Target, a bacterial 4,5-dioxygenase: MPEISGYHAHVYFDAETKDLAARICSEARDLFGIDMGRIHERAVGPHPCWSCQLAFGPAQASDVIGWLATHRAGLTVFLHPETGNALQDHRDHAIWMGAQQPLKLDIFE

Starting design, a 79-residue minibinder: MEINDEVVVEIMRKVLKEAGVSKNSTNEMMMFVFENMDDDDQSEEAKRELFDLVYDKAKKKKSKALHKLFAFLAKEILQ

Folding the sequences together gives this model.
């Protein structure tokens, strides 16, 4: 079994939902003491739209995932484990809350 | 030069492959760069800060050759 060192959850948004996404991410950060990344107002890396990353460990995963599922306010969330293999984590181990989005996986080639 | 996703992918793959860094490690470092890029600030100070963050993360891999290669290429990326 691959060892999971942590998780990333990416909250996706656009210009109309930017403030909502920022509020969701900052609330999760404050409630669970997890890491919140930059608010990206462009598609970065594999992400097809604007996004903000939350990073957390296995000990917090159940609480964070449950909270996002019930508080994402309709925003799409892309969640993946950190196993040491970024391609597999994004391609094979992807978890979606809401509508699945087309990831730009060719960056891993 | 300006830093964008295409430049990051091209430079990181080439440089880290020549330094003997695995594809998985290169992918992890690219993700770190993408997360920490400031799209609105292309100043030399912002580029230096980004490079220093990437360099510090890379040195935790305990590869002295990689650290020296990063230091050399900092001049190429920022100019």

The site on the target has a polar side, formed by Arg38, His40, Arg42 and Gln53, and a hydrophobic side around Pro46, Ile107 and Phe108. The binder meets it with helix 1, helix 2 and the loop that follows. All structures and outcomes here are computed predictions, with no binding measured.

Each candidate adds mutations to the template, the best design so far, and is compared with it. The starting design is the first template.

## Candidate 1

What do E28F in helix 2 and M37Q in the following loop do to binding?

Prediction: Predicted binding is greatly reduced. In the template, Glu28 lies near the like charges of target Glu82 and Asp89, while Met37 only grazes the polar side. Phenylalanine removes the charge but may be too bulky for this spot. The candidate cannot be placed reliably on the target, so its contacts are unknown.

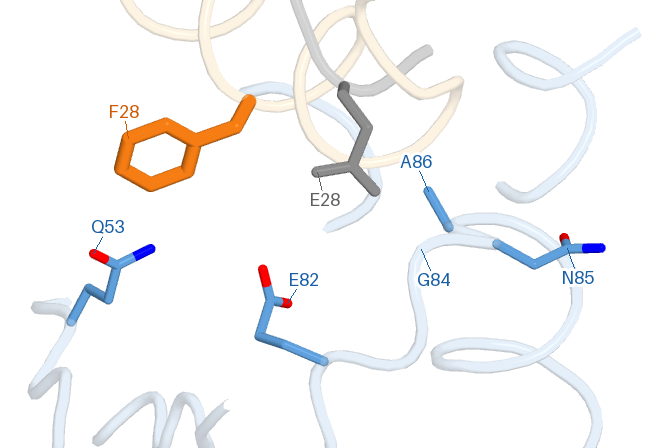
E28F overlaid on the template's pose, with the old side chain gray, the new one orange and target residues, including Glu82 and Asn85, blue. The close-ups each come from a single predicted structure, whose polar contacts are dashed; a bond that most other predictions lack is treated as absent in the text.

## Candidate 2

How does the binder fare with E28S and E35N, both in helix 2?

Prediction: The pair reduces predicted binding. The template's Glu35 hydrogen-bonds to target His40 and the backbone of target Arg38, and rests against target Gln53. Asparagine is shorter and neutral, so it may not sustain that network. The new pose is uncertain, and Ser28 could also contribute.

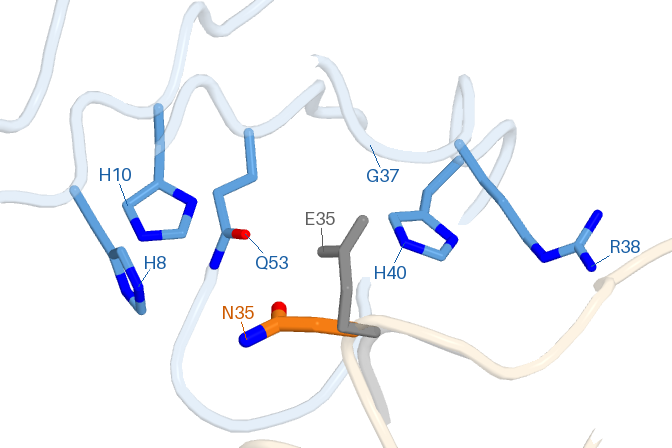
E35N beside target Arg38, His40 and Gln53.

## Candidate 3

What happens when helix 2 takes K23F and F34N?

Prediction: There is a large reduction in predicted binding, and no dependable pose. Binder Phe34 normally lies against target Gly45 and Ile107, a surface that a small polar asparagine would probably cover poorly. Binder Lys23 only brushes target Phe108 and Glu109, though its replacement may matter too.

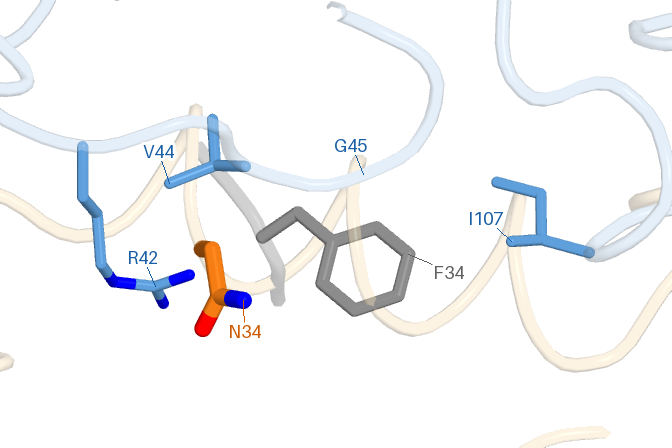
F34N overlaid on the template's pose, near target Val44, Gly45 and Ile107.

## Candidate 4

What is the effect of the loop mutations I3L and S22D together with M31L in helix 2?

Prediction: Predicted binding is improved, and this candidate becomes the template. Binder Leu31 keeps the methionine's contacts with target Pro46 and Phe108 but leaves Ile107, while binder Met30 now settles against target Ile107 and Phe108. Binder Asn24 reaches target Gly84, and binder Glu28 is no longer close to target Glu82. Meanwhile, binder Arg13 loses its contacts with target Ile107 and Glu109.

Neither loop position touches the target steadily, before or after. The branched, less flexible leucine may therefore be what seats helix 2 better on the hydrophobic side, although its effect is not isolated.

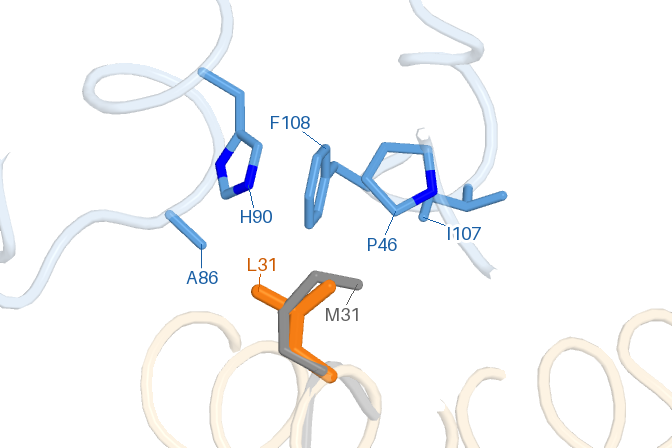
M31L among target Pro46, Ile107 and Phe108.

## Candidate 5

How does the new template respond to R13K in helix 1 and E35N in helix 2?

Prediction: These mutations sharply reduce predicted binding. Binder Lys13 hydrogen-bonds to the target backbone at Ile107, where arginine uses Asp106. Binder Asn35 keeps only a backbone hydrogen bond with target His40, losing the links to target Arg38 and Gln53. Binder Met30 also leaves the hydrophobic side, suggesting that the disturbance spreads along the helix.

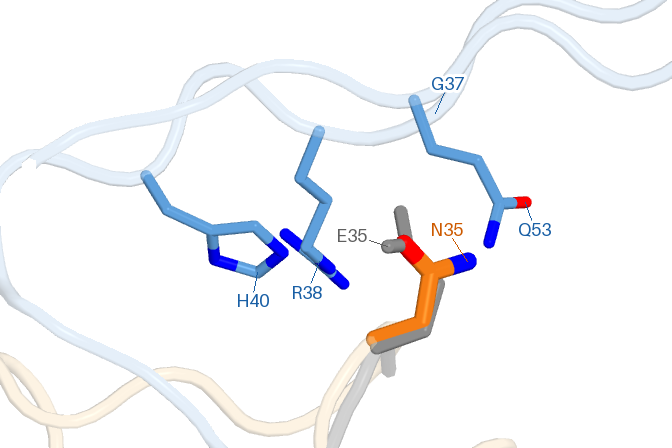
E35N with target Gly37, Arg38, His40 and Gln53.

## Candidate 6

What follows from combining R13Y, E35D and the loop mutation D38N?

Prediction: Predicted binding is much reduced, and the pose is unresolved. Aspartate keeps the charge of binder Glu35 but is one carbon shorter, perhaps too short to reach target His40. Tyrosine may forfeit binder Arg13's hydrogen bond to the target backbone at Asp106, and binder Asn38 removes a negative charge near target Arg38.

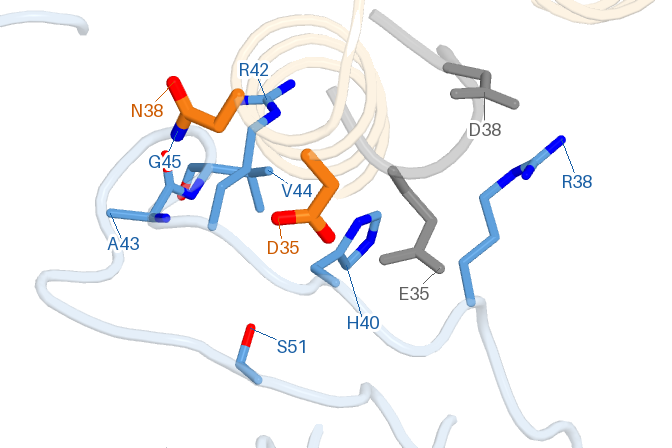
E35D and D38N overlaid on the template's pose, near target Arg38, His40 and Arg42.

## Candidate 7

Do M30V and E35H in helix 2 change binding?

Prediction: They reduce predicted binding substantially. Valine has less reach than binder Met30, which touches target Ile107 and Phe108, and it is less suited to a helix. Histidine lacks the negative charge that Glu35 brings to the target's polar side. Both sides may suffer, but no trustworthy pose is available to show it.

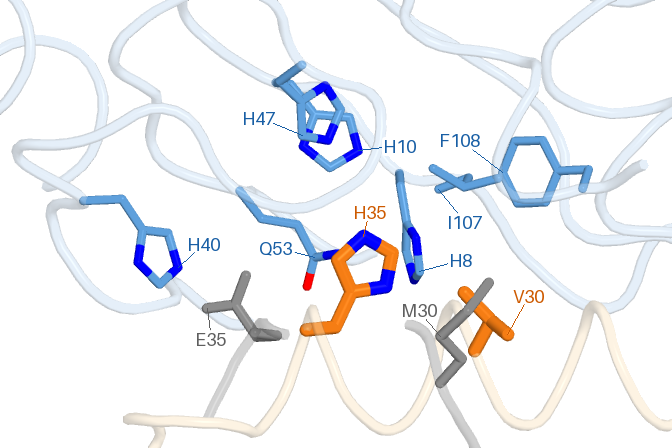
E35H and M30V with target His40, Gln53, Ile107 and Phe108.

## Candidate 8

What if K23Y and L31M in helix 2 accompany D39G in the loop?

Prediction: Predicted binding is strongly reduced. In the template, Lys23 hydrogen-bonds to the backbone of target Phe108, Leu31 sits against target Pro46 and Phe108, and Asp39 forms a salt bridge with target Arg42. Restoring methionine may undo the helix's seating, and glycine may loosen the loop. With the pose in doubt, these remain guesses.

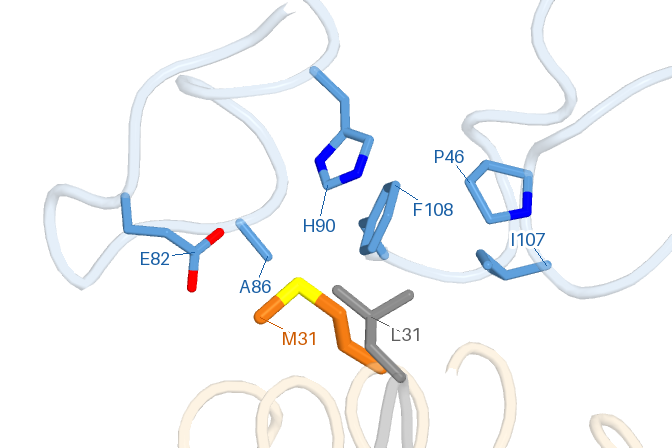
L31M near target Pro46, Ile107 and Phe108.

## Candidate 9

How do D5V and V9Q in helix 1 perform alongside D39K?

Prediction: The result is a steep reduction in predicted binding, with no settled pose. The template's Asp5 and Asp39 both form salt bridges with target Arg42. This candidate removes those acids and introduces a lysine that could repel the arginine. It also puts a polar glutamine where binder Val9 meets the hydrophobic target Ile107.

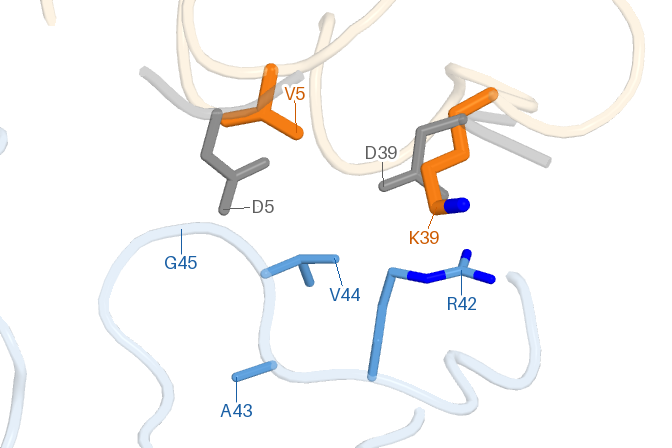
D5V and D39K around target Arg42 and Gly45.

## Candidate 10

What comes of F34L and E35D, neighbours in helix 2?

Prediction: Predicted binding is greatly reduced. Each mutation preserves the character of the side chain while shrinking it. Leucine may cover target Gly45 less well than the ring of binder Phe34, and aspartate may fall short of target His40 and Gln53. Size seems to matter here, although the new contacts cannot be established.

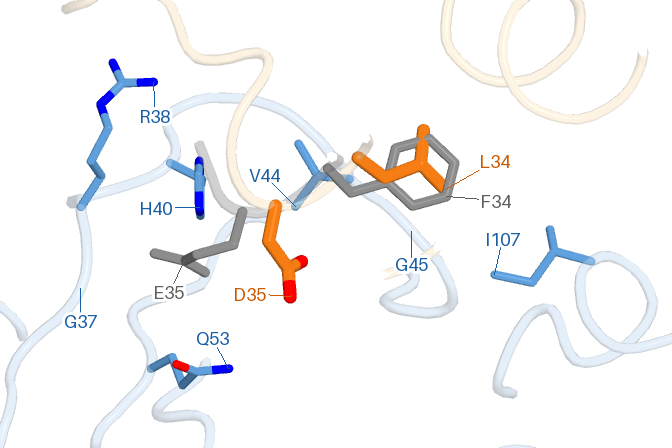
E35D and F34L beside target His40, Gly45 and Gln53.

## Candidate 11

Where do K23I, F34M and D39V leave the binder?

Prediction: They leave predicted binding much reduced and the placement uncertain. An isoleucine side chain cannot make the hydrogen bond from binder Lys23 to the backbone of target Phe108, and methionine offers no flat ring to target Gly45. Valine cannot form a salt bridge with target Arg42, but the effects of these mutations cannot be separated here.

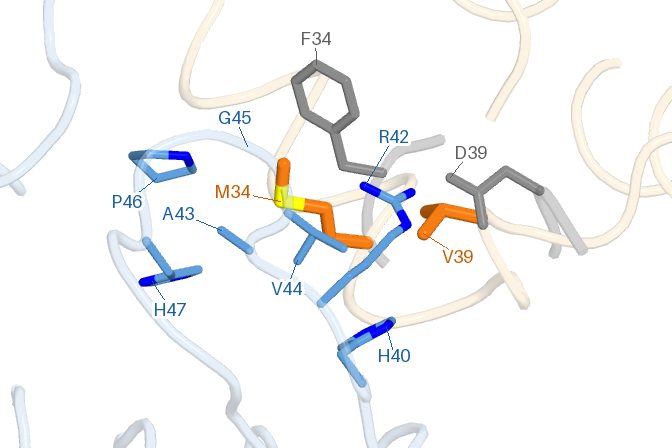
F34M and D39V overlaid on the template's pose, near target Arg42, Val44 and Gly45.

## Candidate 12

What do K23N and N36A in helix 2 do with M37E in the loop?

Prediction: Together they reduce predicted binding by a wide margin. Asparagine may be too short to reach target Phe108 and Glu109 as binder Lys23 does. Binder Asn36 bonds to target Arg38 through its own backbone, which alanine retains, and binder Met37 makes only glancing contact. Without a reliable pose, the size of the loss is unexplained.

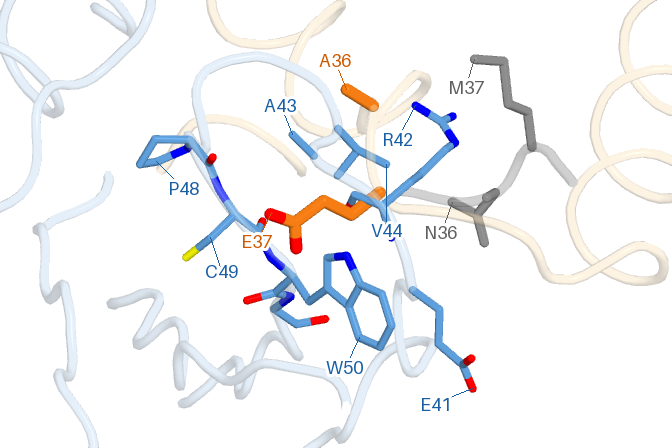
M37E and N36A overlaid on the template's pose, with target Glu41, Arg42 and Ala43.

## Candidate 13

How does L16R in helix 1 combine with D39V in the loop?

Prediction: The combination improves predicted binding, and both mutations pass into the template. Binder Leu16 has no steady target contact, whereas Arg16 just reaches target Ile107, Phe108 and Glu109. Binder Val39 still leans on target Arg42, without the salt bridge. Binder Asn24 loses its packing on target Gly84, and binder Glu35 loses some contact with target His40 while keeping a hydrogen bond to it.

Attraction between the new arginine and target Glu109 might help, but the contacts do not clearly account for the gain.

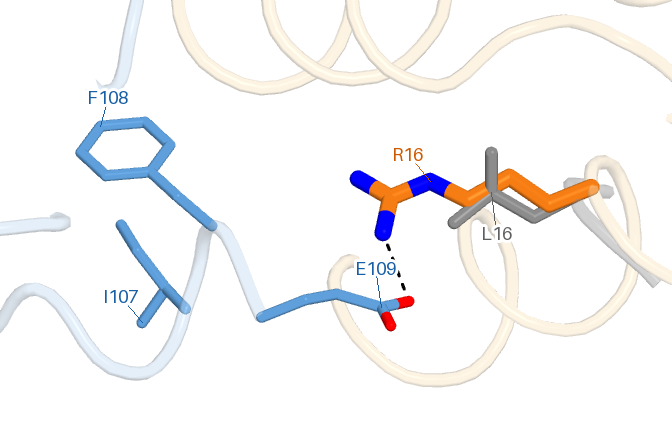
L16R near target Ile107, Phe108 and Glu109.

## Candidate 14

What happens with R16L, N36Y and V39E?

Prediction: Predicted binding is sharply reduced. Binder Leu16 gives up the arginine's light contact with target Ile107, Phe108 and Glu109. Binder Tyr36, like the asparagine before it, only skims target Arg38. Binder Glu39 restores a salt bridge with target Arg42, which evidently does not rescue this combination. The loss of Arg16 may contribute, though the contacts explain little of so large a drop.

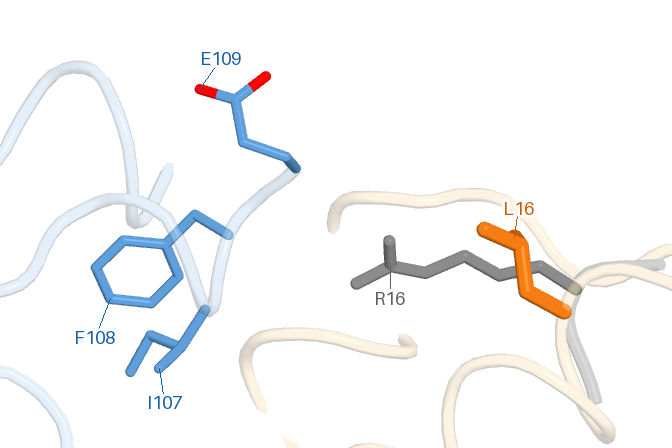
R16L beside target Ile107, Phe108 and Glu109.

## Candidate 15

How does helix 2 respond to N24L, N27Y and M30L?

Prediction: A large reduction in predicted binding follows. In the template, Asn27 and Met30 both rest on target Phe108, while Asn24 lightly touches target Gly84 and Asn85. Tyrosine could crowd the target's ring, and leucine may lack methionine's reach. The pose is too uncertain to check either idea.

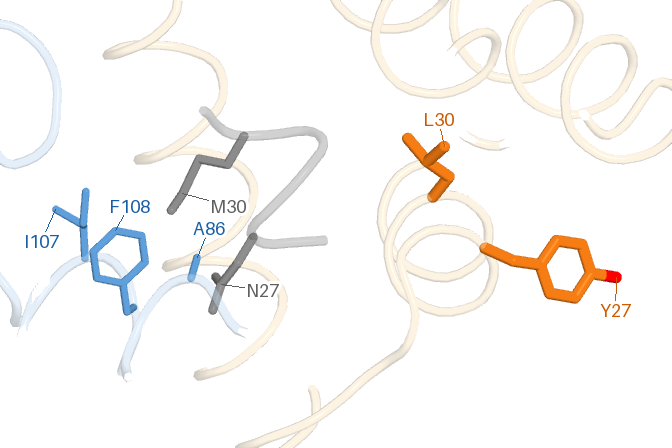
N27Y and M30L overlaid on the template's pose, by target Ala86, Ile107 and Phe108.

## Candidate 16

What is the outcome of R16V, M30V and E35R?

Prediction: Predicted binding is heavily reduced. Neither valine keeps steady contact with the target, so the packing of binder Met30 on target Ile107 and Phe108 disappears. Binder Arg35 loses the glutamate's hydrogen bonds and merely brushes the polar side, perhaps repelled by target Arg38. A new hydrogen bond from binder Asn27 to the backbone of target Glu109 does not compensate.

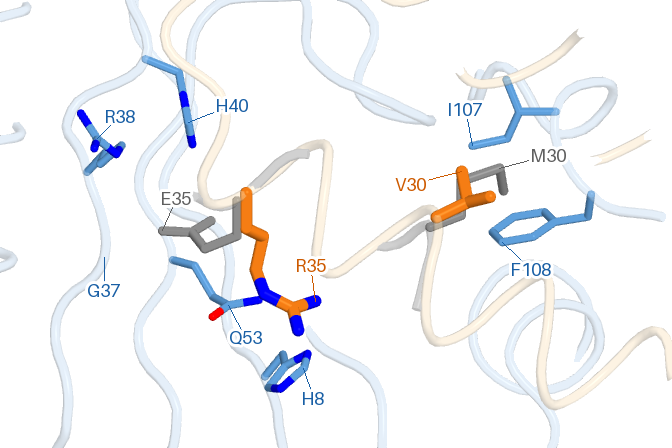
E35R and M30V with target Arg38, His40, Ile107 and Phe108.

## Candidate 17

How do R16Y, K23Q and E35Y affect the binder?

Prediction: They greatly reduce predicted binding, and no clear pose emerges. Replacing binder Arg16 and Lys23 removes positive charges near target Glu109. Tyrosine at binder position 35 is bulky and neutral, probably a poor substitute for glutamate between target Arg38, His40 and Gln53.

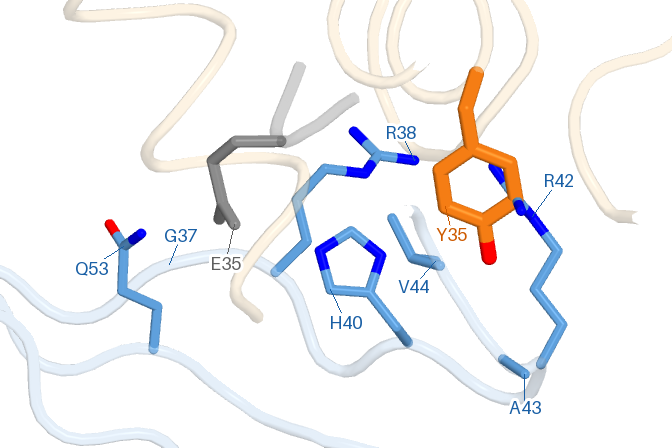
E35Y overlaid on the template's pose, near target Arg38, His40 and Gln53.

## What the target favors

The best design overall is candidate 13. It carries I3L, L16R, S22D, M31L and D39V, and its predicted binding is greatly improved over the start, with a confidently modelled interface.

Final sequence: MELNDEVVVEIMRKVRKEAGVDKNSTNEMMLFVFENMDVDDQSEEAKRELFDLVYDKAKKKKSKALHKLFAFLAKEILQ

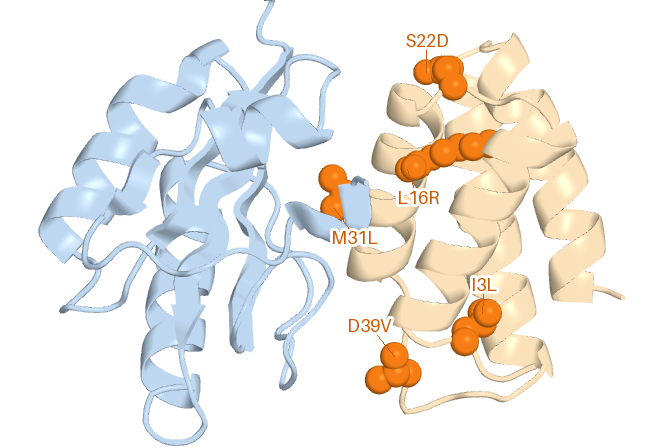
The final complex, with the target pale blue, the binder pale orange and side chains that differ from the start as orange spheres.

On the hydrophobic side, the predictions favor nonpolar side chains of particular shapes along binder helix 2: Met30 on target Ile107 and Phe108, Leu31 on target Pro46 and Phe108, and Phe34 over target Val44 and Gly45. Binder Val9 and Asn27 complete this packing. At its edge, binder Arg13 bonds to the target backbone at Asp106, and a positive residue at binder position 16 may help.

On the polar side, they favor glutamate at binder position 35, whose length and charge appear to suit target His40 and the backbone of target Arg38. Binder Asp5 and Asp38 pair with target Arg42 and Arg38, respectively, while binder position 39 can do without an acid, at least alongside Arg16.

The predictions argue against replacing binder Glu35, shortening Met30 or removing the ring of Phe34, since every candidate that does so has reduced predicted binding. Because the mutations always come in groups, these preferences are inferred from recurring patterns.